Client: The target is a bacterial nuclear transport factor 2 family protein: MGAEENKRIAIETWSAMGKGQLDAAMANMSDNVSWLVPGTIPGVSGVKRGKEEIRKFMSGIGQVFPEGLQSEVRKSYVDGDTVILELVNRGKVANGKFYENDYCFVFEFEAGKIRRIREYVDTQKAKEILFS

The starting nanobody, numbered sequentially along its chain, is: EVQVVESGGGLVQPGGSLRLSCAASGFTLDPDEISVGWYRQAPGNQHERVAIIIIRDITFYPDSVKGRFTISRDNAKNTGYLQMNSLKSEDTAVYYCAAKDGGNRRDQYWGQGTQVTVSS

Structure prediction before any mutation:
Amino acid sequence: MGAEENKRIAIETWSAMGKGQLDAAMANMSDNVSWLVPGTIPGVSGVKRGKEEIRKFMSGIGQVFPEGLQSEVRKSYVDGDTVILELVNRGKVANGKFYENDYCFVFEFEAGKIRRIREYVDTQKAKEILFS
Amino acid sequence: EVQVVESGGGLVQPGGSLRLSCAASGFTLDPDEISVGWYRQAPGNQHERVAIIIIRDITFYPDSVKGRFTISRDNAKNTGYLQMNSLKSEDTAVYYCAAKDGGNRRDQYWGQGTQVTVSS
Repeated sequence: MGAEENKRIAIETWSAMGKGQLDAAMANMSDNVSWLVPGTIPGVSGVKRGKEEIRKFMSGIGQVFPEGLQSEVRKSYVDGDTVILELVNRGKVANGKFYENDYCFVFEFEAGKIRRIREYVDTQKAKEILFS
Repeated sequence: EVQVVESGGGLVQPGGSLRLSCAASGFTLDPDEISVGWYRQAPGNQHERVAIIIIRDITFYPDSVKGRFTISRDNAKNTGYLQMNSLKSEDTAVYYCAAKDGGNRRDQYWGQGTQVTVSS
């Protein structure tokens, strides 16, 4: 429940998701978790509420990156129950193209579990690689 | 039993069209979780993926078939489709459907294949 433990959990959760280990990622989330991706990318943007919607969203990520998504944390910040990660995600897309993008994730914790995720990313690049 | 079964192959003249079907049984082709792909193999060649549909309706095609082939699915019929137009002799191959879970998955369901022959 300390700030360093929340940071560890955030990093581990994202790593598990990138490896397609959905059960491991979801074990760190509260039952009423939400995940916001701002913007208007079909099938990606919007808020996902609860573990069932988030499981489907993460499965969709696995469909886009069938060989996984590798993350490199560039910086991390902690303020109370909030963890912010600046990271780079890289992976081979199902269409054979290579994806690399800069992300800022905001994780809000409640009782040692992830309660809210906000995902900020270059949405033009993300949309172009999915729909080009 | 859990399986996918292809149908719709056959003999067609150059410039013709065929529609292949991939019917799933024993599981649901959930558009949020399952990708559907079409692959082909001609004698002496490696497998080539010619279409894939992910995240409900995002589709990808290699340049060799782009503009001629269209993948789709009908969730009510639990079936994926490959519409093949403007067929060429080099499209002659055995075509396979694969349904793959996008999550935590080694679950892949492959059909036995259906022959497509494009010949005068």

Consultant: Every structure and binding outcome discussed here is computed rather than measured.

Client: Is Arg105 to Leu likely to make the binder stickier toward the target?

Consultant: Yes, likely far stickier. The starting design has no reliable placement on the target, whereas Leu105, in CDR3, forms a backbone-to-backbone hydrogen bond with target Gly20 and rests against target Gly20, Gly62 and Pro66. That uncharged patch plausibly suits a hydrophobic side chain better than arginine. This candidate becomes the incumbent.

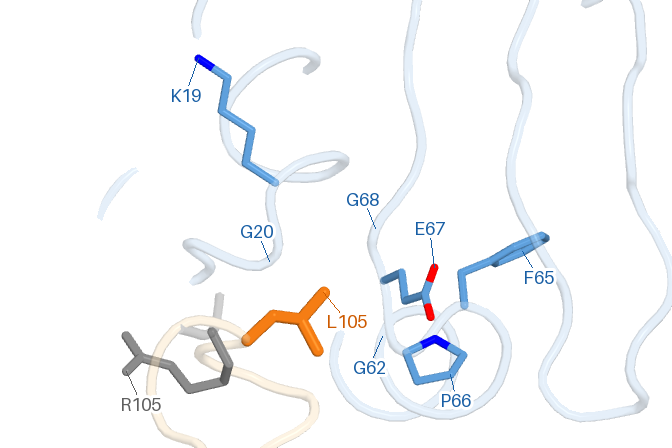
Arg105 (gray) to Leu (orange), with the old binder overlaid on the new pose and target residues including Gly20, Gly62 and Pro66 in blue. In every panel, a dashed line is a polar contact in that particular model; only those that persist from model to model count as bonds in the text.

Client: Were the binder to carry Ile54 to Met, how would it fare?

Consultant: Likely far worse than the incumbent. Ile54, in CDR2, sits against target Gln63, Val64 and Ala94, and with methionine no dependable pose emerges. The site seems to prefer a compact, branched shape to a longer, flexible one.

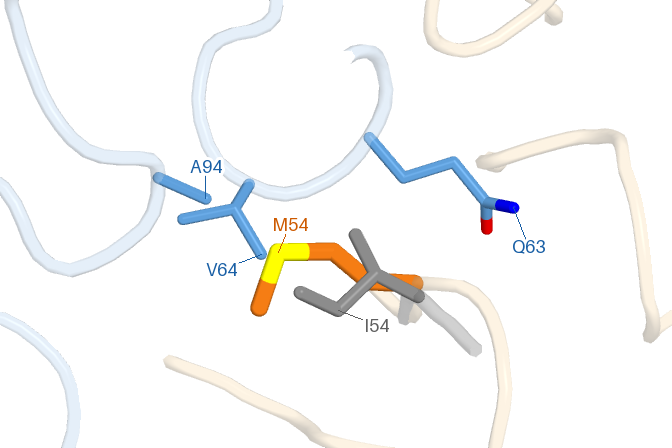
Ile54 to Met, overlaid on the earlier pose beside target Gln63, Val64 and Ala94.

Client: Does the Gly103 to Asn candidate bind less or more avidly?

Consultant: Much less avidly, by prediction. Gly103, in CDR3, makes a main-chain hydrogen bond with the backbone of target Leu22, while the candidate cannot be placed with confidence. Such a close approach may leave no room for a side chain.

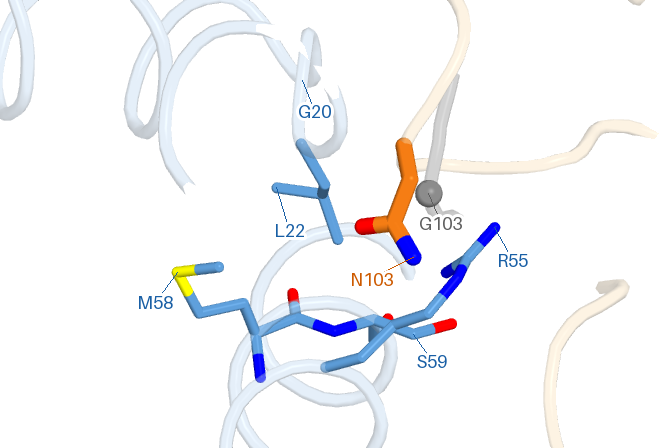
Gly103 to Asn, overlaid on the earlier pose near target Gly20, Leu22 and Met58.

Client: Following Asp32 to Ser, how does the binder compare with the incumbent?

Consultant: It is predicted to bind comparably. This CDR1 position hydrogen-bonds to target Gln63 through its backbone, which serine supplies equally well. Asp32 stays.

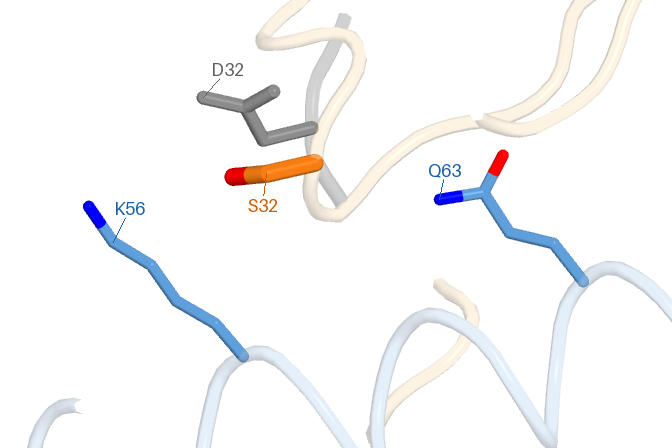
Asp32 to Ser, with target Lys56 and Gln63.

Client: If Glu33 to Arg were adopted, would it be worth keeping?

Consultant: Yes, predicted binding improves. Glu33, in CDR1, only grazes target Arg55, Ser59 and Gln63. Arginine lies against Ser59 and makes a backbone hydrogen bond to Gln63, while binder Asp32 gains contact with target Lys56. The closer fit apparently outweighs having the positive charge of target Arg55 nearby. Arg33 joins Leu105 in the incumbent.

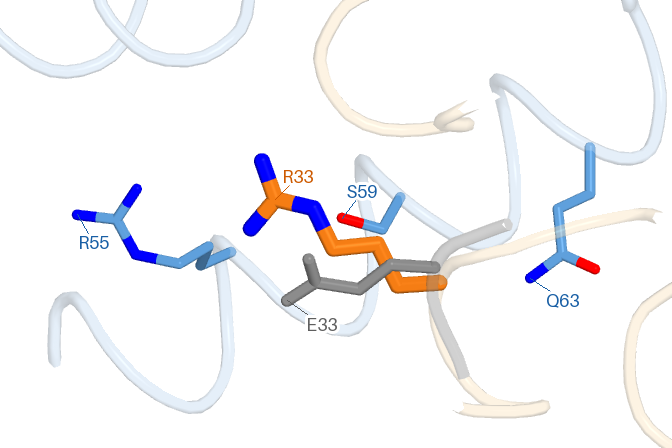
Glu33 to Arg, with target Arg55, Ser59 and Gln63.

Client: Does Arg56 to Met confer improved recognition of the target?

Consultant: No, modelled recognition worsens greatly. Arg56, in CDR2, merely brushes target Pro42, yet the methionine candidate has no trustworthy pose. So faint a contact does not explain the loss.

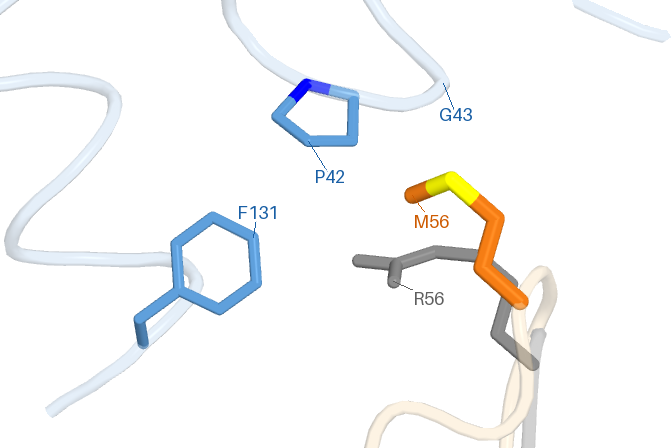
Arg56 to Met, with target Pro42, Gly43 and Phe131.

Client: Is Arg106 to His likely to make the binder stickier?

Consultant: No, likely less sticky. Either residue at this CDR3 position only skims target Gln21, so the contacts leave the decline unexplained.

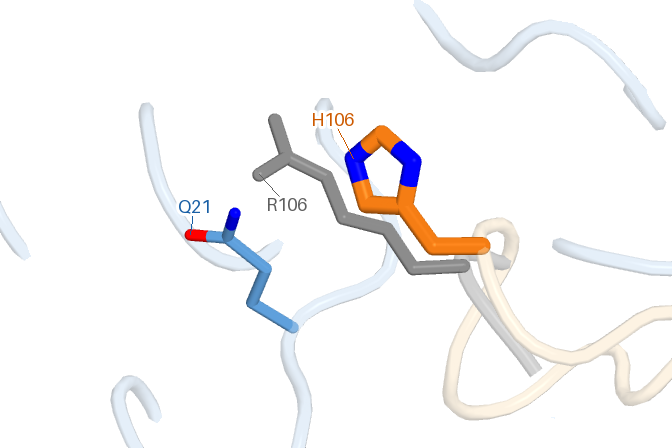
Arg106 to His, with target Gln21.

Client: Were the binder to carry Gly102 to Glu, how would it fare?

Consultant: Likely far worse than the incumbent. Gly102, in CDR3, lies just within reach of target Met58, Ser59, Gly62 and Gln63, and glutamate leaves the binder without a convincing placement. There may be too little space beside this target helix for a side chain.

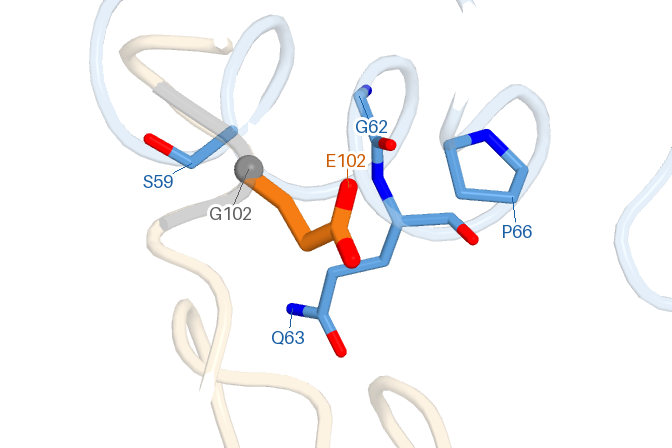
Gly102 to Glu, overlaid on the earlier pose near target Ser59, Gly62, Gln63 and Pro66.

Client: Does the Leu105 to Val candidate bind less or more avidly?

Consultant: Less avidly, the prediction says. Leucine's backbone hydrogen bond to target Gly20 and its snug packing give way to glancing contacts with target Lys19, Gly20 and Pro66. Valine is also hydrophobic, but is probably too short to cover the patch.

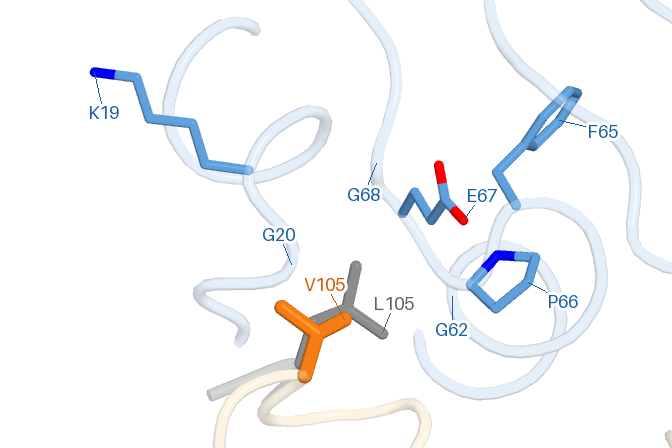
Leu105 to Val, with target Lys19, Gly20, Gly62 and Pro66.

Client: Following Ile52 to Val, how does binding compare with the incumbent's?

Consultant: It is predicted to be better. Ile52, in CDR2, presses on target Ala94, which valine hardly reaches, and binder Ile54 loses its Ala94 contact too. In exchange, the binder's framework Arg49 settles against target Asn95 and hydrogen-bonds to its backbone. The smaller side chain may permit that shift. Val52 is carried forward with Arg33 and Leu105.

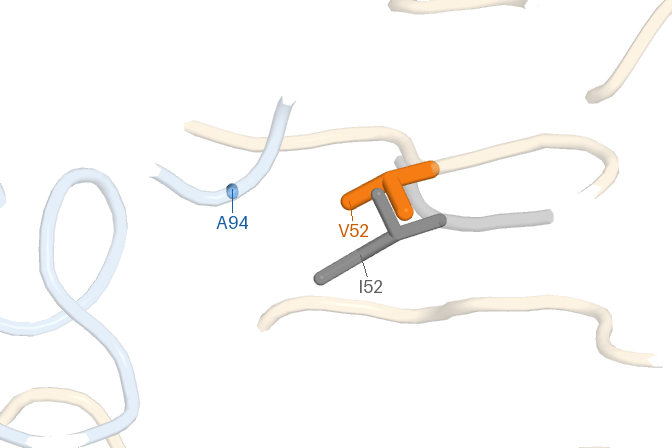
Ile52 to Val, with target Ala94.

Client: If Gly102 to Asn were adopted, would it be worth keeping?

Consultant: No, predicted binding declines steeply. Glycine's light contact with the target helix around Ser59 and Gly62 is replaced by an uncertain pose. Since neutral asparagine fares badly as glutamate does, the likely issue is bulk or a backbone shape that needs glycine, rather than charge alone.

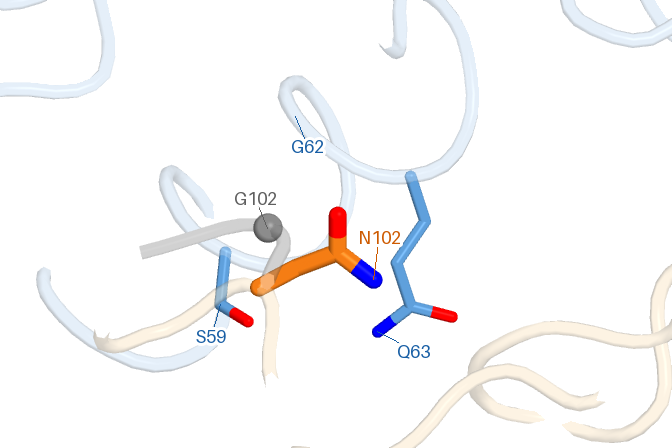
Gly102 to Asn, with target Ser59, Gly62 and Gln63.

Client: Does Val52 to Leu confer improved recognition?

Consultant: No, recognition is expected to worsen. Both residues scarcely meet target Ala94, but with leucine, binder Arg49 loses its hold on target Asn95 and binder Ile55 no longer packs against target Gln63. New contacts, from binder Pro31 to target Gln63 and binder Lys100 to target Pro66, apparently do not compensate. Valine outranks both larger residues here, which suggests that size matters.

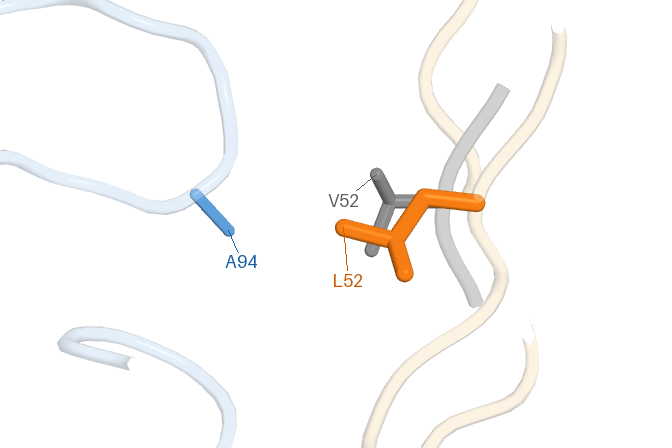
Val52 to Leu, with target Ala94.

Client: Is Leu105 to Asn likely to make the binder stickier?

Consultant: No, likely far less sticky. Where leucine covers target Gly20, Gly62 and Pro66, asparagine keeps no lasting contact. Binder Gly103 loses its bond to target Leu22 and binder Ile55 its packing against target Gln63, although binder Ile58 now meets target Phe131. Asparagine is close to leucine in size but polar, so together with the valine result, this suggests a need for both reach and hydrophobicity.

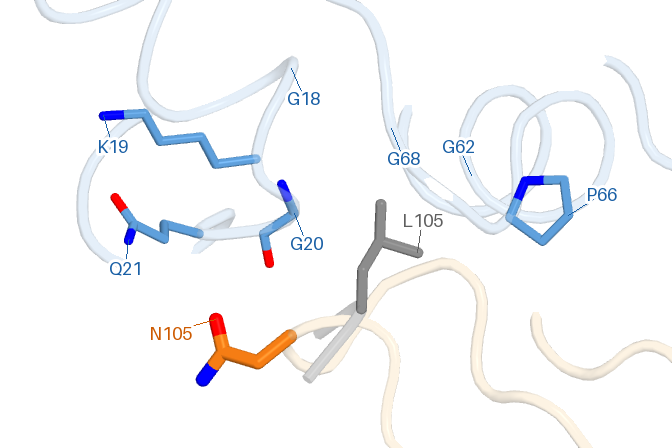
Leu105 to Asn, with target Gly20, Gly62 and Pro66.

Client: Were the binder to carry Ile55 to Ser, how would it fare?

Consultant: Likely worse than the incumbent. Ile55, in CDR2, nestles against target Gly60 and Gln63. Serine keeps the backbone hydrogen bond to Gln63 but gives up that packing, probably because it is small and polar. Elsewhere, binder Pro31 gains a backbone hydrogen bond to target Gln63, and binder Gly103 loses its bond to target Leu22.

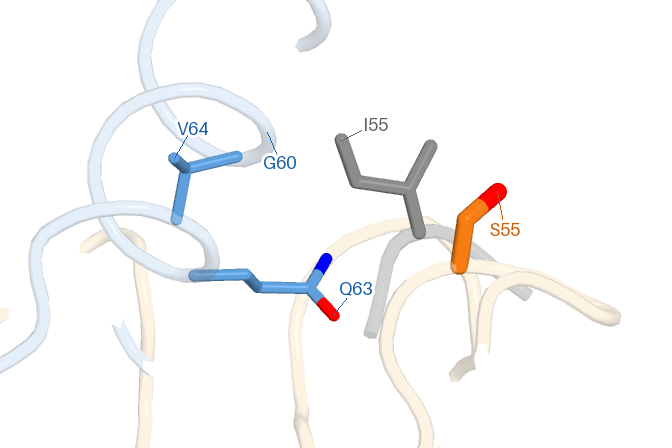
Ile55 to Ser, with target Gly60, Gln63 and Val64.

Client: Does the Asp32 to Gln candidate bind less or more avidly?

Consultant: About equally avidly, by prediction, so Asp32 stays. Glutamine retains the backbone hydrogen bond to target Gln63, and binder Pro31 adds one, but the contact with target Lys56 goes. So do binder Ile55's packing against target Gln63 and the backbone bonds from binder Gly103 and Leu105 to target Leu22 and Gly20. The contacts do not explain the tie, which cautions against blaming those same losses for other candidates' declines.

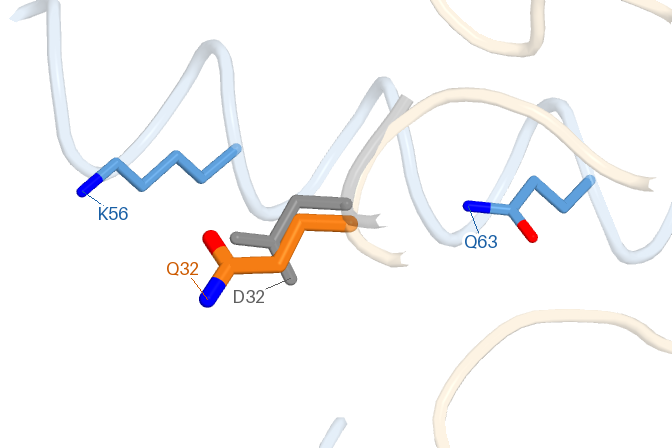
Asp32 to Gln, with target Lys56 and Gln63.

Client: Following Phe60 to Gln, how does the binder compare with the incumbent?

Consultant: It is predicted to bind far worse. Phe60, in CDR2, lies against target Ala94 and Asn95. Glutamine still meets Asn95 and hydrogen-bonds to the target backbone at Asn95, Ile129 and Leu130. Binder Arg49 and Val52 now contact target Ala94, and binder Ile58 reaches target Leu130, while binder Ile55, Gly103 and Leu105 lose the same contacts as in the previous candidate. The new polar bonds seem a poor substitute for burying an aromatic ring.

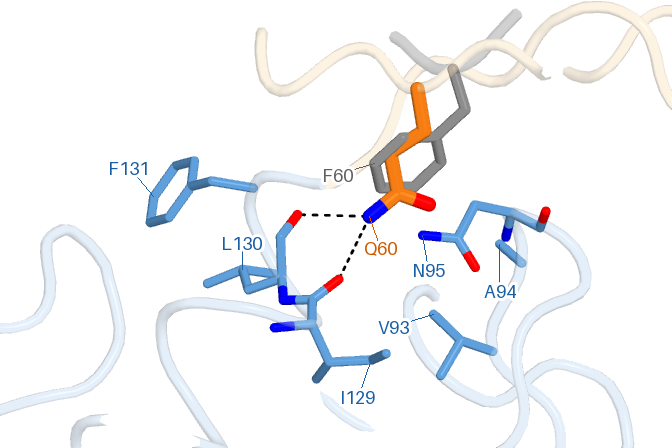
Phe60 to Gln, with target Ala94, Asn95, Ile129 and Leu130.

Client: Which design ranks best overall?

Consultant: The incumbent with the mutations Glu33 to Arg, Ile52 to Val and Arg105 to Leu. Its interface is modelled with confidence, and its predicted binding is far better than the starting design's. Its sequence is: EVQVVESGGGLVQPGGSLRLSCAASGFTLDPDRISVGWYRQAPGNQHERVAVIIIRDITFYPDSVKGRFTISRDNAKNTGYLQMNSLKSEDTAVYYCAAKDGGNLRDQYWGQGTQVTVSS

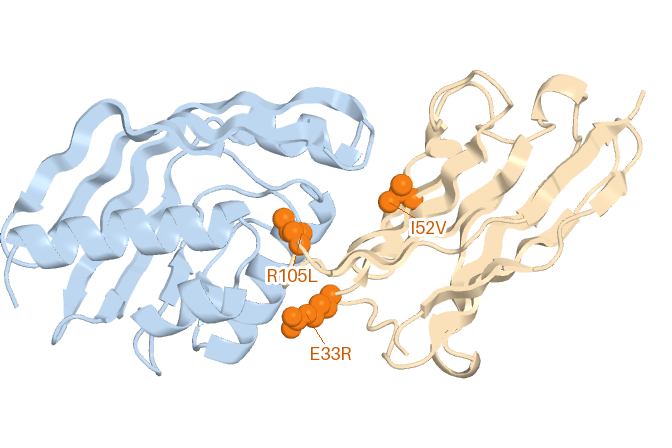
The whole final complex, with the target pale blue, the binder pale orange and the side chains that differ from the start as orange spheres.

Client: What does this target want from a binder?

Consultant: The predictions favor a CDR3 that meets the target backbone to backbone, with binder Gly103 bonded to target Leu22, and binder Asn104 and Leu105 to target Gly20. They favor glycine at binder positions 102 and 103, and leucine's hydrophobic reach at 105.

Around target Gln63, they favor branched, nonpolar Ile54 and Ile55 on the binder, alongside its Ser35 and backbone hydrogen bonds from positions 32, 33 and 55. Arginine is preferred to glutamate at 33, while 32 accepts aspartate, serine or glutamine. At target Ala94 and Asn95, they favor the binder's aromatic Phe60 and a small Val52, which may let its Arg49 engage.

They weigh against adding side chains to those glycines, placing polar residues at binder positions 55, 60 or 105, shortening Leu105, enlarging Val52 or putting methionine at 54. They also favor keeping binder Arg56 and Arg106, although neither makes much contact with the target.